# A nanobody against the RNase III domain of Ribonuclease 3

Let's begin with the surface our binder covers. It belongs to the RNase III domain of Ribonuclease 3 from Lactococcus lactis subsp. lactis, and it is mostly helical, with a few loop residues alongside. Aromatic and aliphatic side chains share this face with polar and charged ones, and across it lies a nanobody of 121 residues.

Here is the target: QKKLKNDYGLVFNDEDLLKTAFTHSSFTNEERLPKIANNERLEFLGDVALSLVISDYLYRTYPEKLEGELSKMRSSIVRTESLANFSRSCGFGEFLRLGHGEEKMGGRDRETTLENLFEAFLGALFIDQG

And here is the starting nanobody: QWQLVESGGGLVQAGGSLRLSCTASGFTFPILAMGWYRQTAGNEREWVALIGYSGDAVYADSVKGRFTISRDNAKNTVYLQMNSLKPEDTAVYYCTATLLIFSTFSVRPYWGQGTPVTVSS

In silico complex, binder last:
């Protein structure tokens, strides 16, 4: 996407990976594409990758904090409403491919959809940028 | 260009209160969390408090019960309400913003220029 280059100086090496990250399951269902072409596998990867990066930062930054406190800090960062808001502030929802029915039901703006989109984007980013 | 602009520091007597504020602007990457550190002369920076986007807060033991961190997401502003101040709270207080950087897929802190707080006995 050209917006990623302009706003973040980010150029994806694999355009198909980026397209997959922005492909909701409703779109692949309606277009009769393979289910592996939707963003759910990237969401799976991105969830863990984000948690790892945040956990590493918290561990190194707060050496005196116990595991329970670190977990609360991480949870505050990765809450559904936080991740959905990051998708909104980055303008990601505009580029999400949805099926027509899901679009009509307001899926483009739904918090869980936008949360999953952000995680799928991070999964793709993890693969493409290392 | 990004900015973290602090305000609210000053001189106060022990037992008094101050409210610091910090407004973030110009950041293009997601701000994962905001918070406060402080530094006394000749010492390393000491973490004070952290708050996530959802309003969940974590505090250093030395300030629990006396300091309250909050944020106004509409203004992208974080506040530190400091009550029952002690001379040992005297420090330069730095606002921090913790960002997720897409190009390196890493978490990085950014710092304000600091606002001095002096608590006299």
């Amino acid at each position: 996407q050209k917006k990623l280059k302009n706003d973040y100086g980010l150029v994806f090496n694999d355009e198909d990976l980026l397209k997959t990250a922005f492909t909701h399951s409703s779109f692949t269902n309606e277009e009769r594409l393979p289910k592996i072409a939707n963003n759910e596998r990237l969401e799976f990867l991105g969830d863990v990758a984000l948690s790892l990066v945040i956990s590493d930062y918290l561990y190194r930054t707060y050496p005196e904090k116990l595991e329970g406190e670190l977990s609360k800090m991480r949870s505050s960062i990765v809450r559904t409403e936080s991740l959905a808001n990051f998708s909104r502030s980055c303008g990601f929802g505009e580029f999400l491919r949805l099926g027509h029915g899901e679009e009509k039901m307001g899926g483009r703006d739904r918090e869980t959809t936008l949360e999953n989109l952000f995680e799928a984007f991070l999964g793709a980013l993890f693969i493409d940028q290392g | 260009q990004w900015q973290l602009v602090e305000s609210g520091g000053g001189l106060v007597q022990a037992g008094g209160s101050l409210r610091l504020s910090c407004t973030a602007s110009g950041f293009t990457f997601p701000i994962l969390a905001m918070g406060w550190y402080r530094q006394t002369a000749g010492n390393e920076r000491e973490w004070v408090a952290l708050i996530g986007y959802s309003g969940d807060a974590v505090y250093a033991d030395s300030v629990k019960g006396r300091f309250t961190i909050s944020r106004d997401n509409a203004k992208n502003t974080v506040y530190l309400q400091m009550n029952s101040l002690k001379p040992e709270d005297t420090a330069v207080y730095y606002c921090t913003a913790t960002l997720l950087i897409f190009s390196t897929f890493s978490v990085r802190p950014y710092w304000g220029q600091g606002t001095p707080v002096t608590v006299s006995s």

All the structures and outcomes we will discuss are computed, not measured. Numbering runs sequentially along each chain and follows no antibody convention. Each variant is made from, and compared with, the best design so far, which we call the incumbent.

## Phe102 to Tyr, Phe105 to Leu and Val107 to Asp

With these three mutations in the binder's CDR3 loop, predicted binding deteriorates sharply versus the starting design.

Originally, Phe102 nestles among target residues including Tyr8, Phe92, Phe118 and Phe121. Phe105 lies against the target's Ala49, Val53, Leu122, Leu125 and Phe126, and Val107 against its Val53, Ile54 and Tyr57. Afterward, none of the three positions holds a steady contact, and the nanobody shifts. A hydroxyl and a charge are probably costly on such a greasy surface, though we cannot single out one mutation. We keep the starting design.

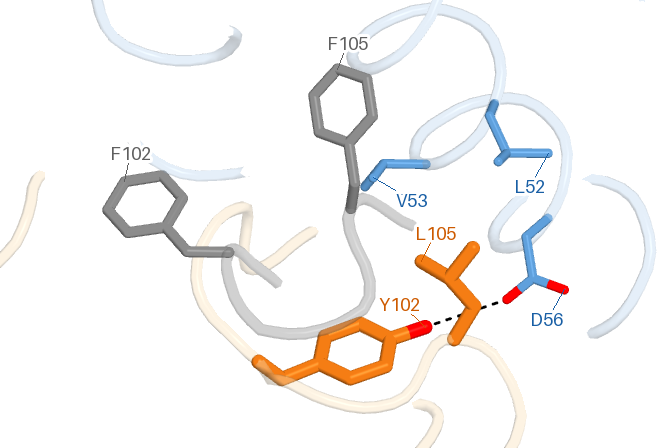
Phe102 to Tyr and Phe105 to Leu, with the old binder laid onto the new pose, old side chains in gray, new ones in orange, and target Leu52, Val53 and Asp56 in blue. Each close-up shows one of several predicted models, with close polar atoms joined by dashes; the text goes by what most predictions agree on, which may be fewer bonds.

## Ser106 to Ile and Pro109 to Phe

The computed outcome for this CDR3 pair, set against the incumbent, is a loss.

Ser106 only grazes target Val53, and isoleucine finds no lasting partner. Position 109 rests on target Tyr57 either way. Elsewhere, hydrogen bonds to the target's Tyr8 and Asn85 disappear. The extra bulk seems to unsettle the fit for little return, so we drop both mutations.

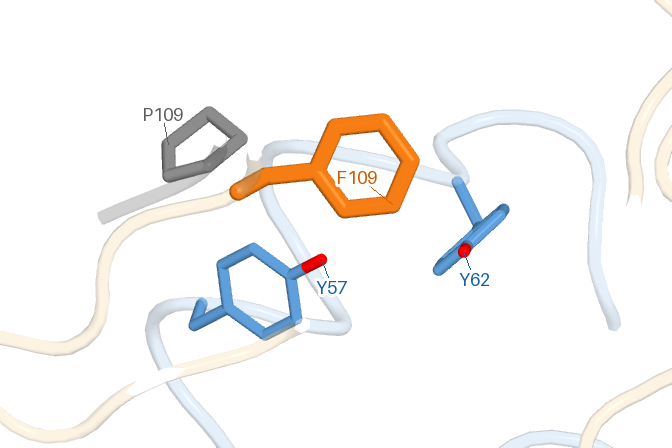
Pro109 to Phe, beside target Tyr57 and Tyr62.

## Tyr53 to Gly, Thr98 to Trp and Val107 to Leu

Modelled affinity after these three mutations is reduced.

In CDR3, Trp98 reaches beyond target Tyr57 to Leu58, Tyr62 and Ile77, while Leu107 loses touch with target Val53. In CDR2, glycine gives up most of Tyr53's contact with target Ser82 and Asn85, including a hydrogen bond. Those losses may outweigh the tryptophan's reach, or the tryptophan may itself fit poorly. The incumbent stays.

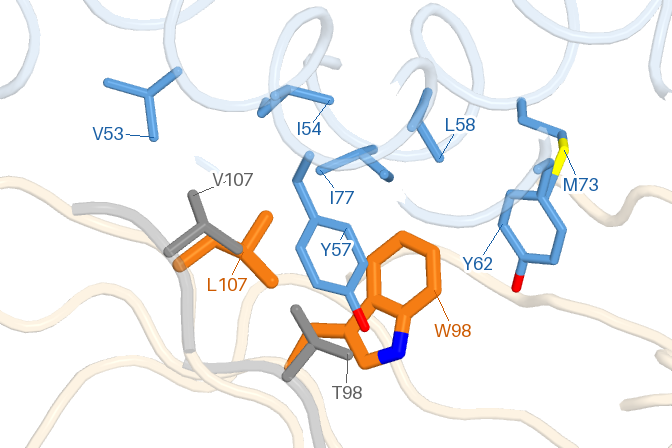
Thr98 to Trp and Val107 to Leu, with target Val53, Ile54, Tyr57, Leu58, Tyr62 and Ile77.

## Val58 to Phe

This single CDR2 mutation appears beneficial to predicted binding.

Valine touches only target Met73, whereas phenylalanine spreads along that helix over Lys72, Met73 and Ser76. The binder's Ser54 and Asp56 also gain hydrogen bonds to target Arg79 and Ser76, respectively, although a few other contacts lapse. The broad ring probably covers surface that valine leaves exposed. We carry Phe58 forward.

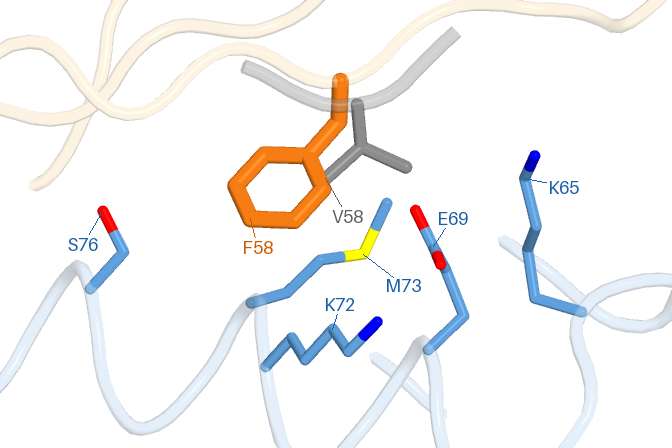
Val58 to Phe, facing target Lys72, Met73 and Ser76.

## Phe105 to Val

Against the target, valine at 105 is expected to make for a worse binder.

In the incumbent, this CDR3 ring spans target Ala49, Val53, Leu122 and Phe126. Valine meets only target Leu125. Both side chains are hydrophobic, which suggests that reach and shape matter here too. We keep the phenylalanine.

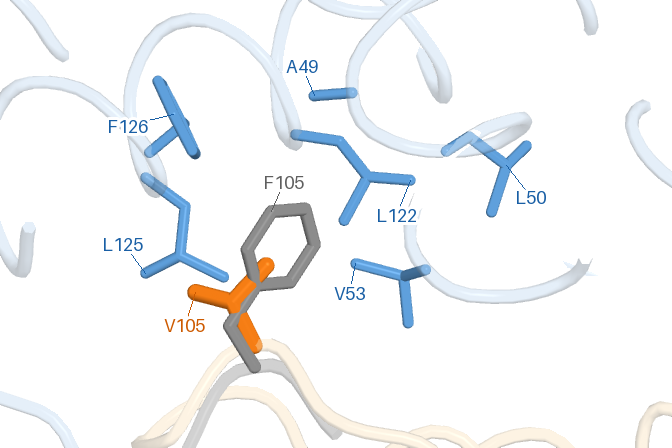
Phe105 to Val, with target Ala49, Val53, Leu122, Leu125 and Phe126.

## Phe29 to Asn, Ser54 to Ala and Leu99 to Val

With one mutation in each CDR, computed binding improves over the incumbent.

In CDR1, Asn29 leans on target Tyr8 as phenylalanine does, and its neighbor Thr28 gains a hydrogen bond to the backbone of target Asp7. In CDR2, Ala54 simply rests against target Arg79, giving up serine's hydrogen bond there and its contact with target Glu81. Position 99 has no steady partner before or after. These contacts don't clearly explain the gain, and all three mutations enter the incumbent together.

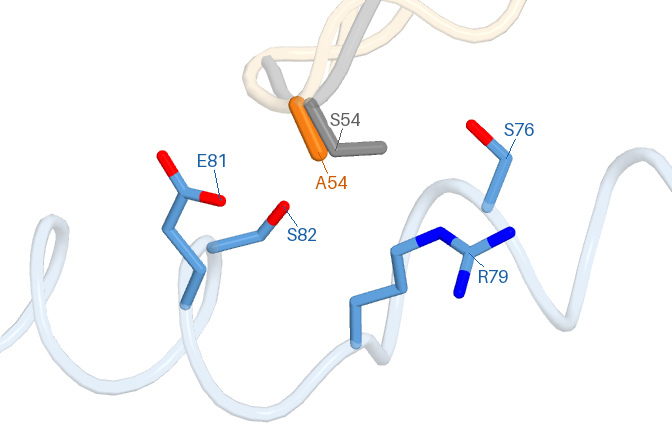
Ser54 to Ala, near target Ser76, Arg79, Glu81 and Ser82.

## Ala54 to Ser and Phe58 to Val

Restoring these two starting residues in CDR2 comes out as a predicted loss against the incumbent.

Position 54 stays against target Arg79. Val58 holds target Lys72 and Met73 but falls short of Ser76, and the binder's Asp56 loses its hydrogen bond to that serine. This agrees with the earlier advantage of a ring at 58, although Ser54 may contribute. Ala54 and Phe58 remain.

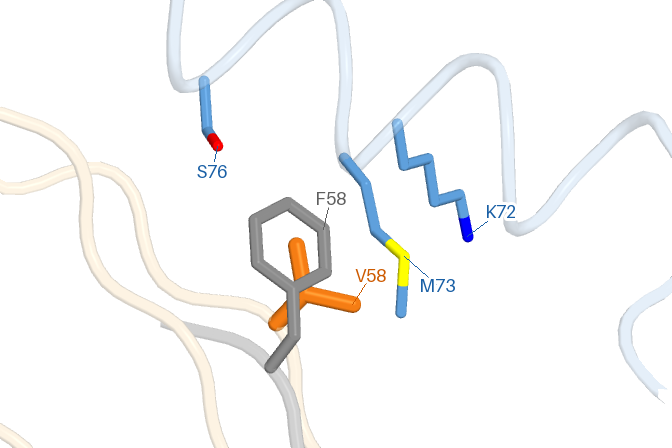
Phe58 to Val, opposite target Lys72, Met73 and Ser76.

## Gly52 to Ser and Thr98 to Glu

Expected affinity for the target after this pair is improved.

In CDR2, Gly52 hardly reaches target Ser76, while serine sits against it and forms a hydrogen bond. In CDR3, Glu98 keeps threonine's contact with target Tyr57 and adds hydrogen bonds to both Tyr57 and Tyr62. A carboxylate is a natural acceptor for tyrosine hydroxyls, so either mutation could plausibly help. We take both forward.

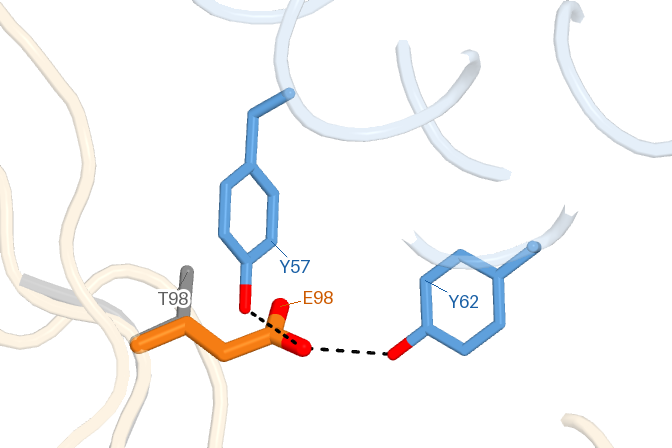
Thr98 to Glu, with target Tyr57 and Tyr62.

## Leu32 to Ile, Phe58 to Arg and Phe105 to Tyr

Together, these mutations make for a worse binder in the prediction.

In CDR1, Ile32 retains target Ile77 and Phe86. Tyr105 keeps the ring's partners and adds a hydrogen bond to the backbone of target Leu122. Arg58, however, holds only target Met73, where phenylalanine also covers Glu69, Lys72 and Ser76. That shrinking contact, with a positive charge near a lysine, makes arginine the likeliest cause, though it isn't tested alone. We adopt none of them.

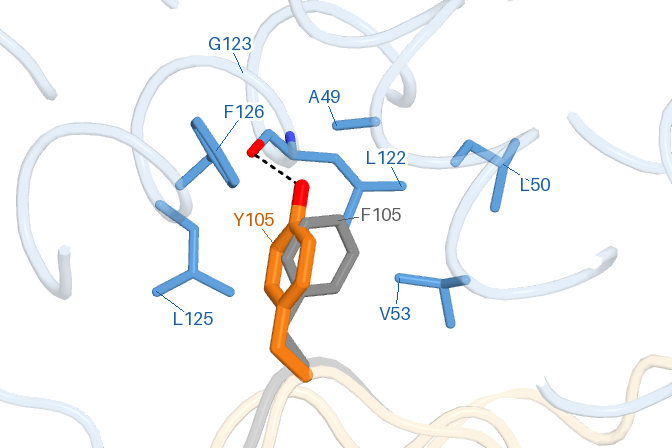
Phe105 to Tyr, among target Ala49, Val53, Leu122, Leu125 and Phe126.

## Tyr53 to Phe and Asp56 to Ser

With these two CDR2 mutations, modelled binding holds about steady versus the incumbent.

Phe53 covers the same target residues as tyrosine, namely Ser82, Asn85 and Phe86. Ser56 gives up a salt bridge to target Arg79 and a hydrogen bond to target Ser76. Why so little effect? Perhaps those polar bonds only just repay the cost of shedding water, or perhaps the mutations offset each other. The incumbent stands.

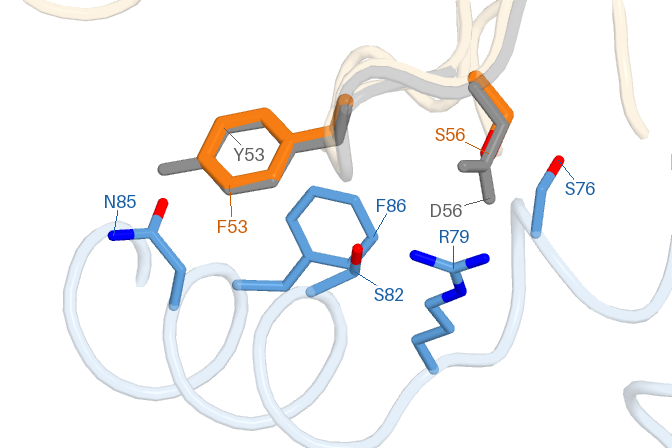
Tyr53 to Phe and Asp56 to Ser, with target Ser76, Arg79, Ser82, Asn85 and Phe86.

## Leu50 to Asn, Tyr59 to Arg and Phe102 to Ile

This trio appears largely inconsequential for predicted binding.

In CDR2, Asn50 gains a hydrogen bond to target Tyr62, which leucine only brushes, while position 59 loses its backbone hydrogen bond to target Lys65. In CDR3, Ile102 keeps just Tyr8 and Phe121 of the target's aromatic pocket. Gains elsewhere may compensate, or isoleucine may be an adequate hydrophobic stand-in. We leave the incumbent as it is.

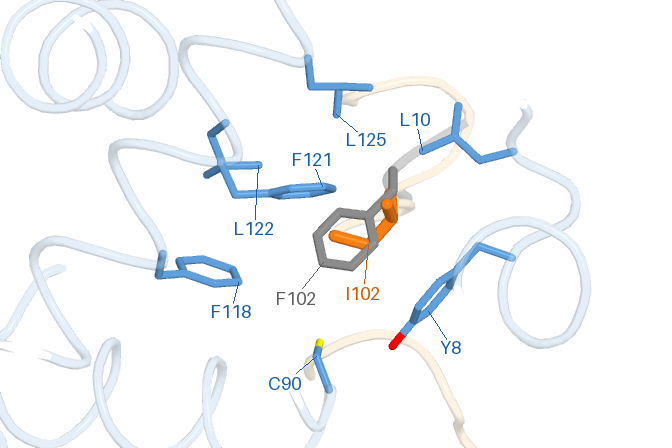
Phe102 to Ile, with target Tyr8, Cys90, Phe118, Phe121, Leu122 and Leu125.

## Phe102 to Asn

The computed outcome for asparagine at 102, relative to the incumbent, is a loss.

It retains target Tyr8 and Phe121 but lets go of Cys90, Phe92, Phe118, Leu122 and Leu125. Notice that isoleucine keeps the same partners, so these contacts cannot account for the difference. A polar amide may suit the oily pocket less well, and this variant has no companion mutations that might compensate. Phe102 stays.

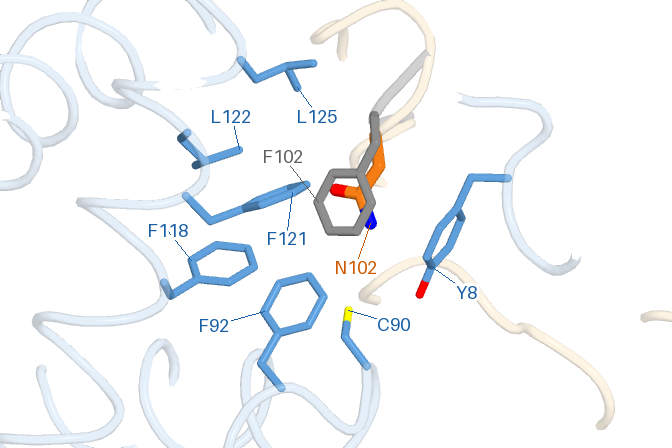
Phe102 to Asn, with target Tyr8, Cys90, Phe92, Phe118, Phe121, Leu122 and Leu125.

## Ile31 to Leu

Predicted affinity after this CDR1 mutation is essentially unchanged.

Both isomers merely skim target Phe86, so moving the branch probably matters little. The binder's Glu98 loses its hydrogen bond to target Tyr57 without evident cost. We keep Ile31.

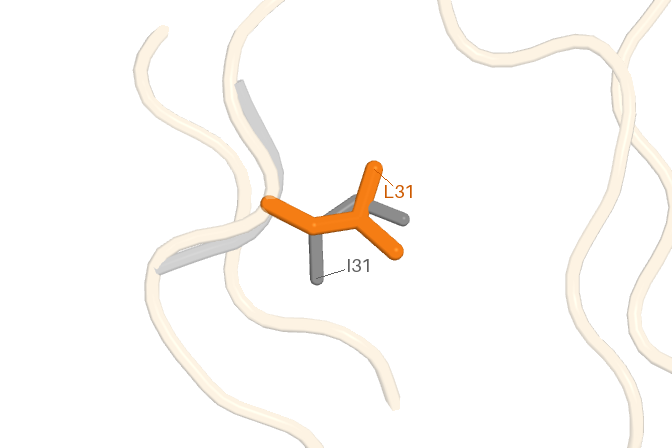
Ile31 to Leu, with no target residue near enough to be drawn.

## Asn29 to Phe, Ser52 to Gly and Ala54 to Gly

These three mutations appear detrimental to modelled binding.

Position 29 stays against target Tyr8. In CDR2, Gly52 forfeits the hydrogen bond to target Ser76, and Gly54 no longer meets target Arg79. The binder's Lys64 also comes close to the like-charged target Lys65. Two glycines may leave the loop looser and less well fitted, but the effects aren't separated. The incumbent remains.

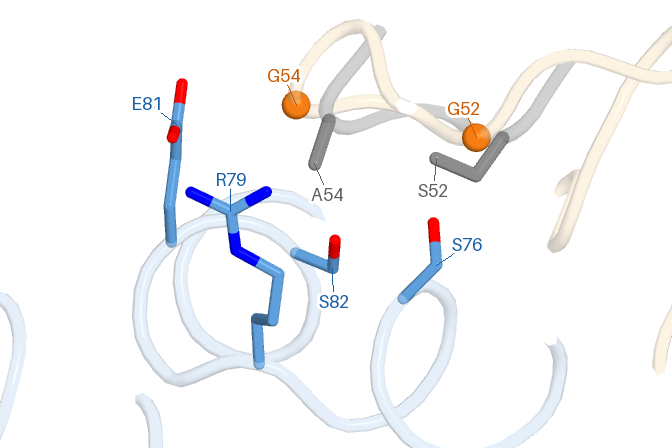
Ala54 to Gly and Ser52 to Gly, near target Ser76, Arg79, Glu81 and Ser82.

## Phe102 to Trp

Tryptophan at 102 is predicted to make for a worse binder.

The larger ring keeps most of the pocket but loses target Cys90. Nearby in CDR3, Leu100 comes away from target Leu122, and Glu98 loses its hydrogen bond to target Tyr62. Framework Trp47 also parts from target Met73. The pocket seems to admit the indole at the expense of the surrounding fit, so we retain phenylalanine.

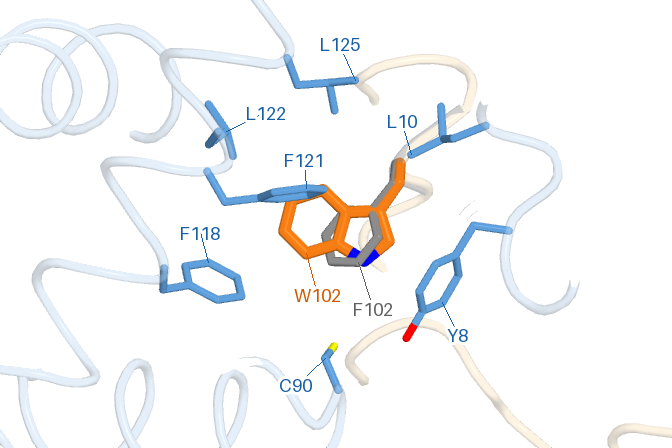
Phe102 to Trp, among target Tyr8, Cys90, Phe118, Phe121, Leu122 and Leu125.

## Phe105 to Ile and Pro109 to Tyr

With this CDR3 pair, computed binding deteriorates versus the incumbent.

Ile105, like valine earlier, reaches only target Leu125. Tyr109 keeps target Tyr57 and adds Thr61. Losing the ring at 105 is the likely problem, though the tyrosine may play a part. Neither mutation is kept.

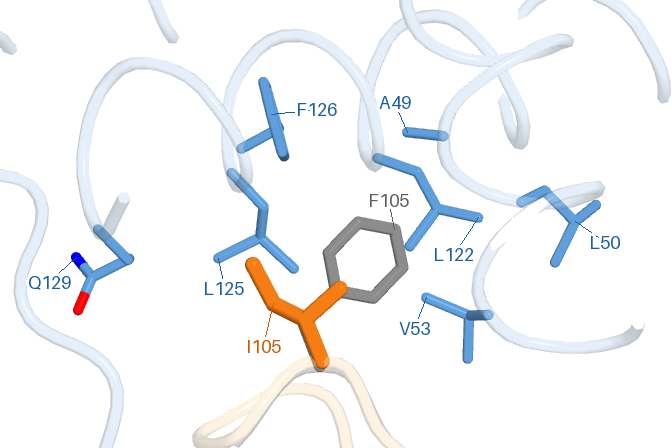
Phe105 to Ile, with target Ala49, Val53, Leu122, Leu125 and Phe126.

## The resulting design

The best design of the series carries Phe29 to Asn, Gly52 to Ser, Ser54 to Ala, Val58 to Phe, Thr98 to Glu and Leu99 to Val. Its predicted binding is far better than the starting design's, and its interface is modelled with confidence.

Here is its sequence: QWQLVESGGGLVQAGGSLRLSCTASGFTNPILAMGWYRQTAGNEREWVALISYAGDAFYADSVKGRFTISRDNAKNTVYLQMNSLKPEDTAVYYCTAEVLIFSTFSVRPYWGQGTPVTVSS

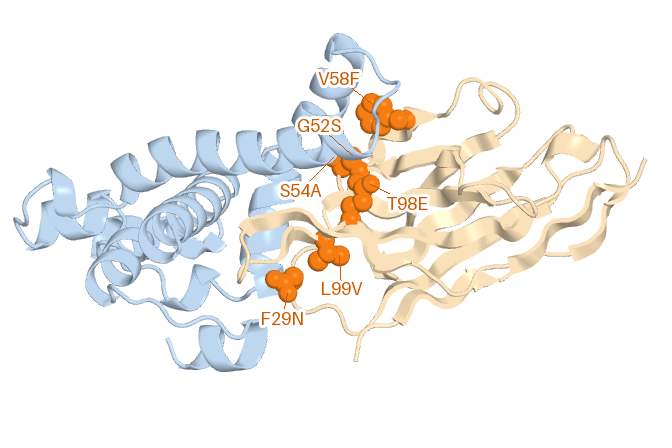
The whole final complex, with the target in pale blue, the binder in pale orange, and side chains that differ from the start as orange spheres.

## What this target wants from a binder

The predictions favor a hydrophobic CDR3 core, with Leu100 and Phe102 in the pocket around target Phe118, Phe105 spanning target Val53 and Phe126, and Val107 and Pro109 against target Tyr57. They also favor phenylalanine at binder position 58, lying along the helix at target Met73.

Around that core, they favor Ser52 and Glu98, supported as a pair, offering hydrogen bonds to the target's Ser76, Tyr57 and Tyr62. Asn29, Ala54 and Val99 are likewise supported only as a group. There appears to be latitude at binder position 31, and at 53 and 56 when 53 stays aromatic.

Finally, the predictions argue against shrinking Phe58 or Phe105 to valine, and against asparagine or tryptophan at 102, though isoleucine there is tolerated in one combination. More tentatively, they discourage a charge at 58 or 107, an aromatic ring at 109, and glycines at 52 to 54.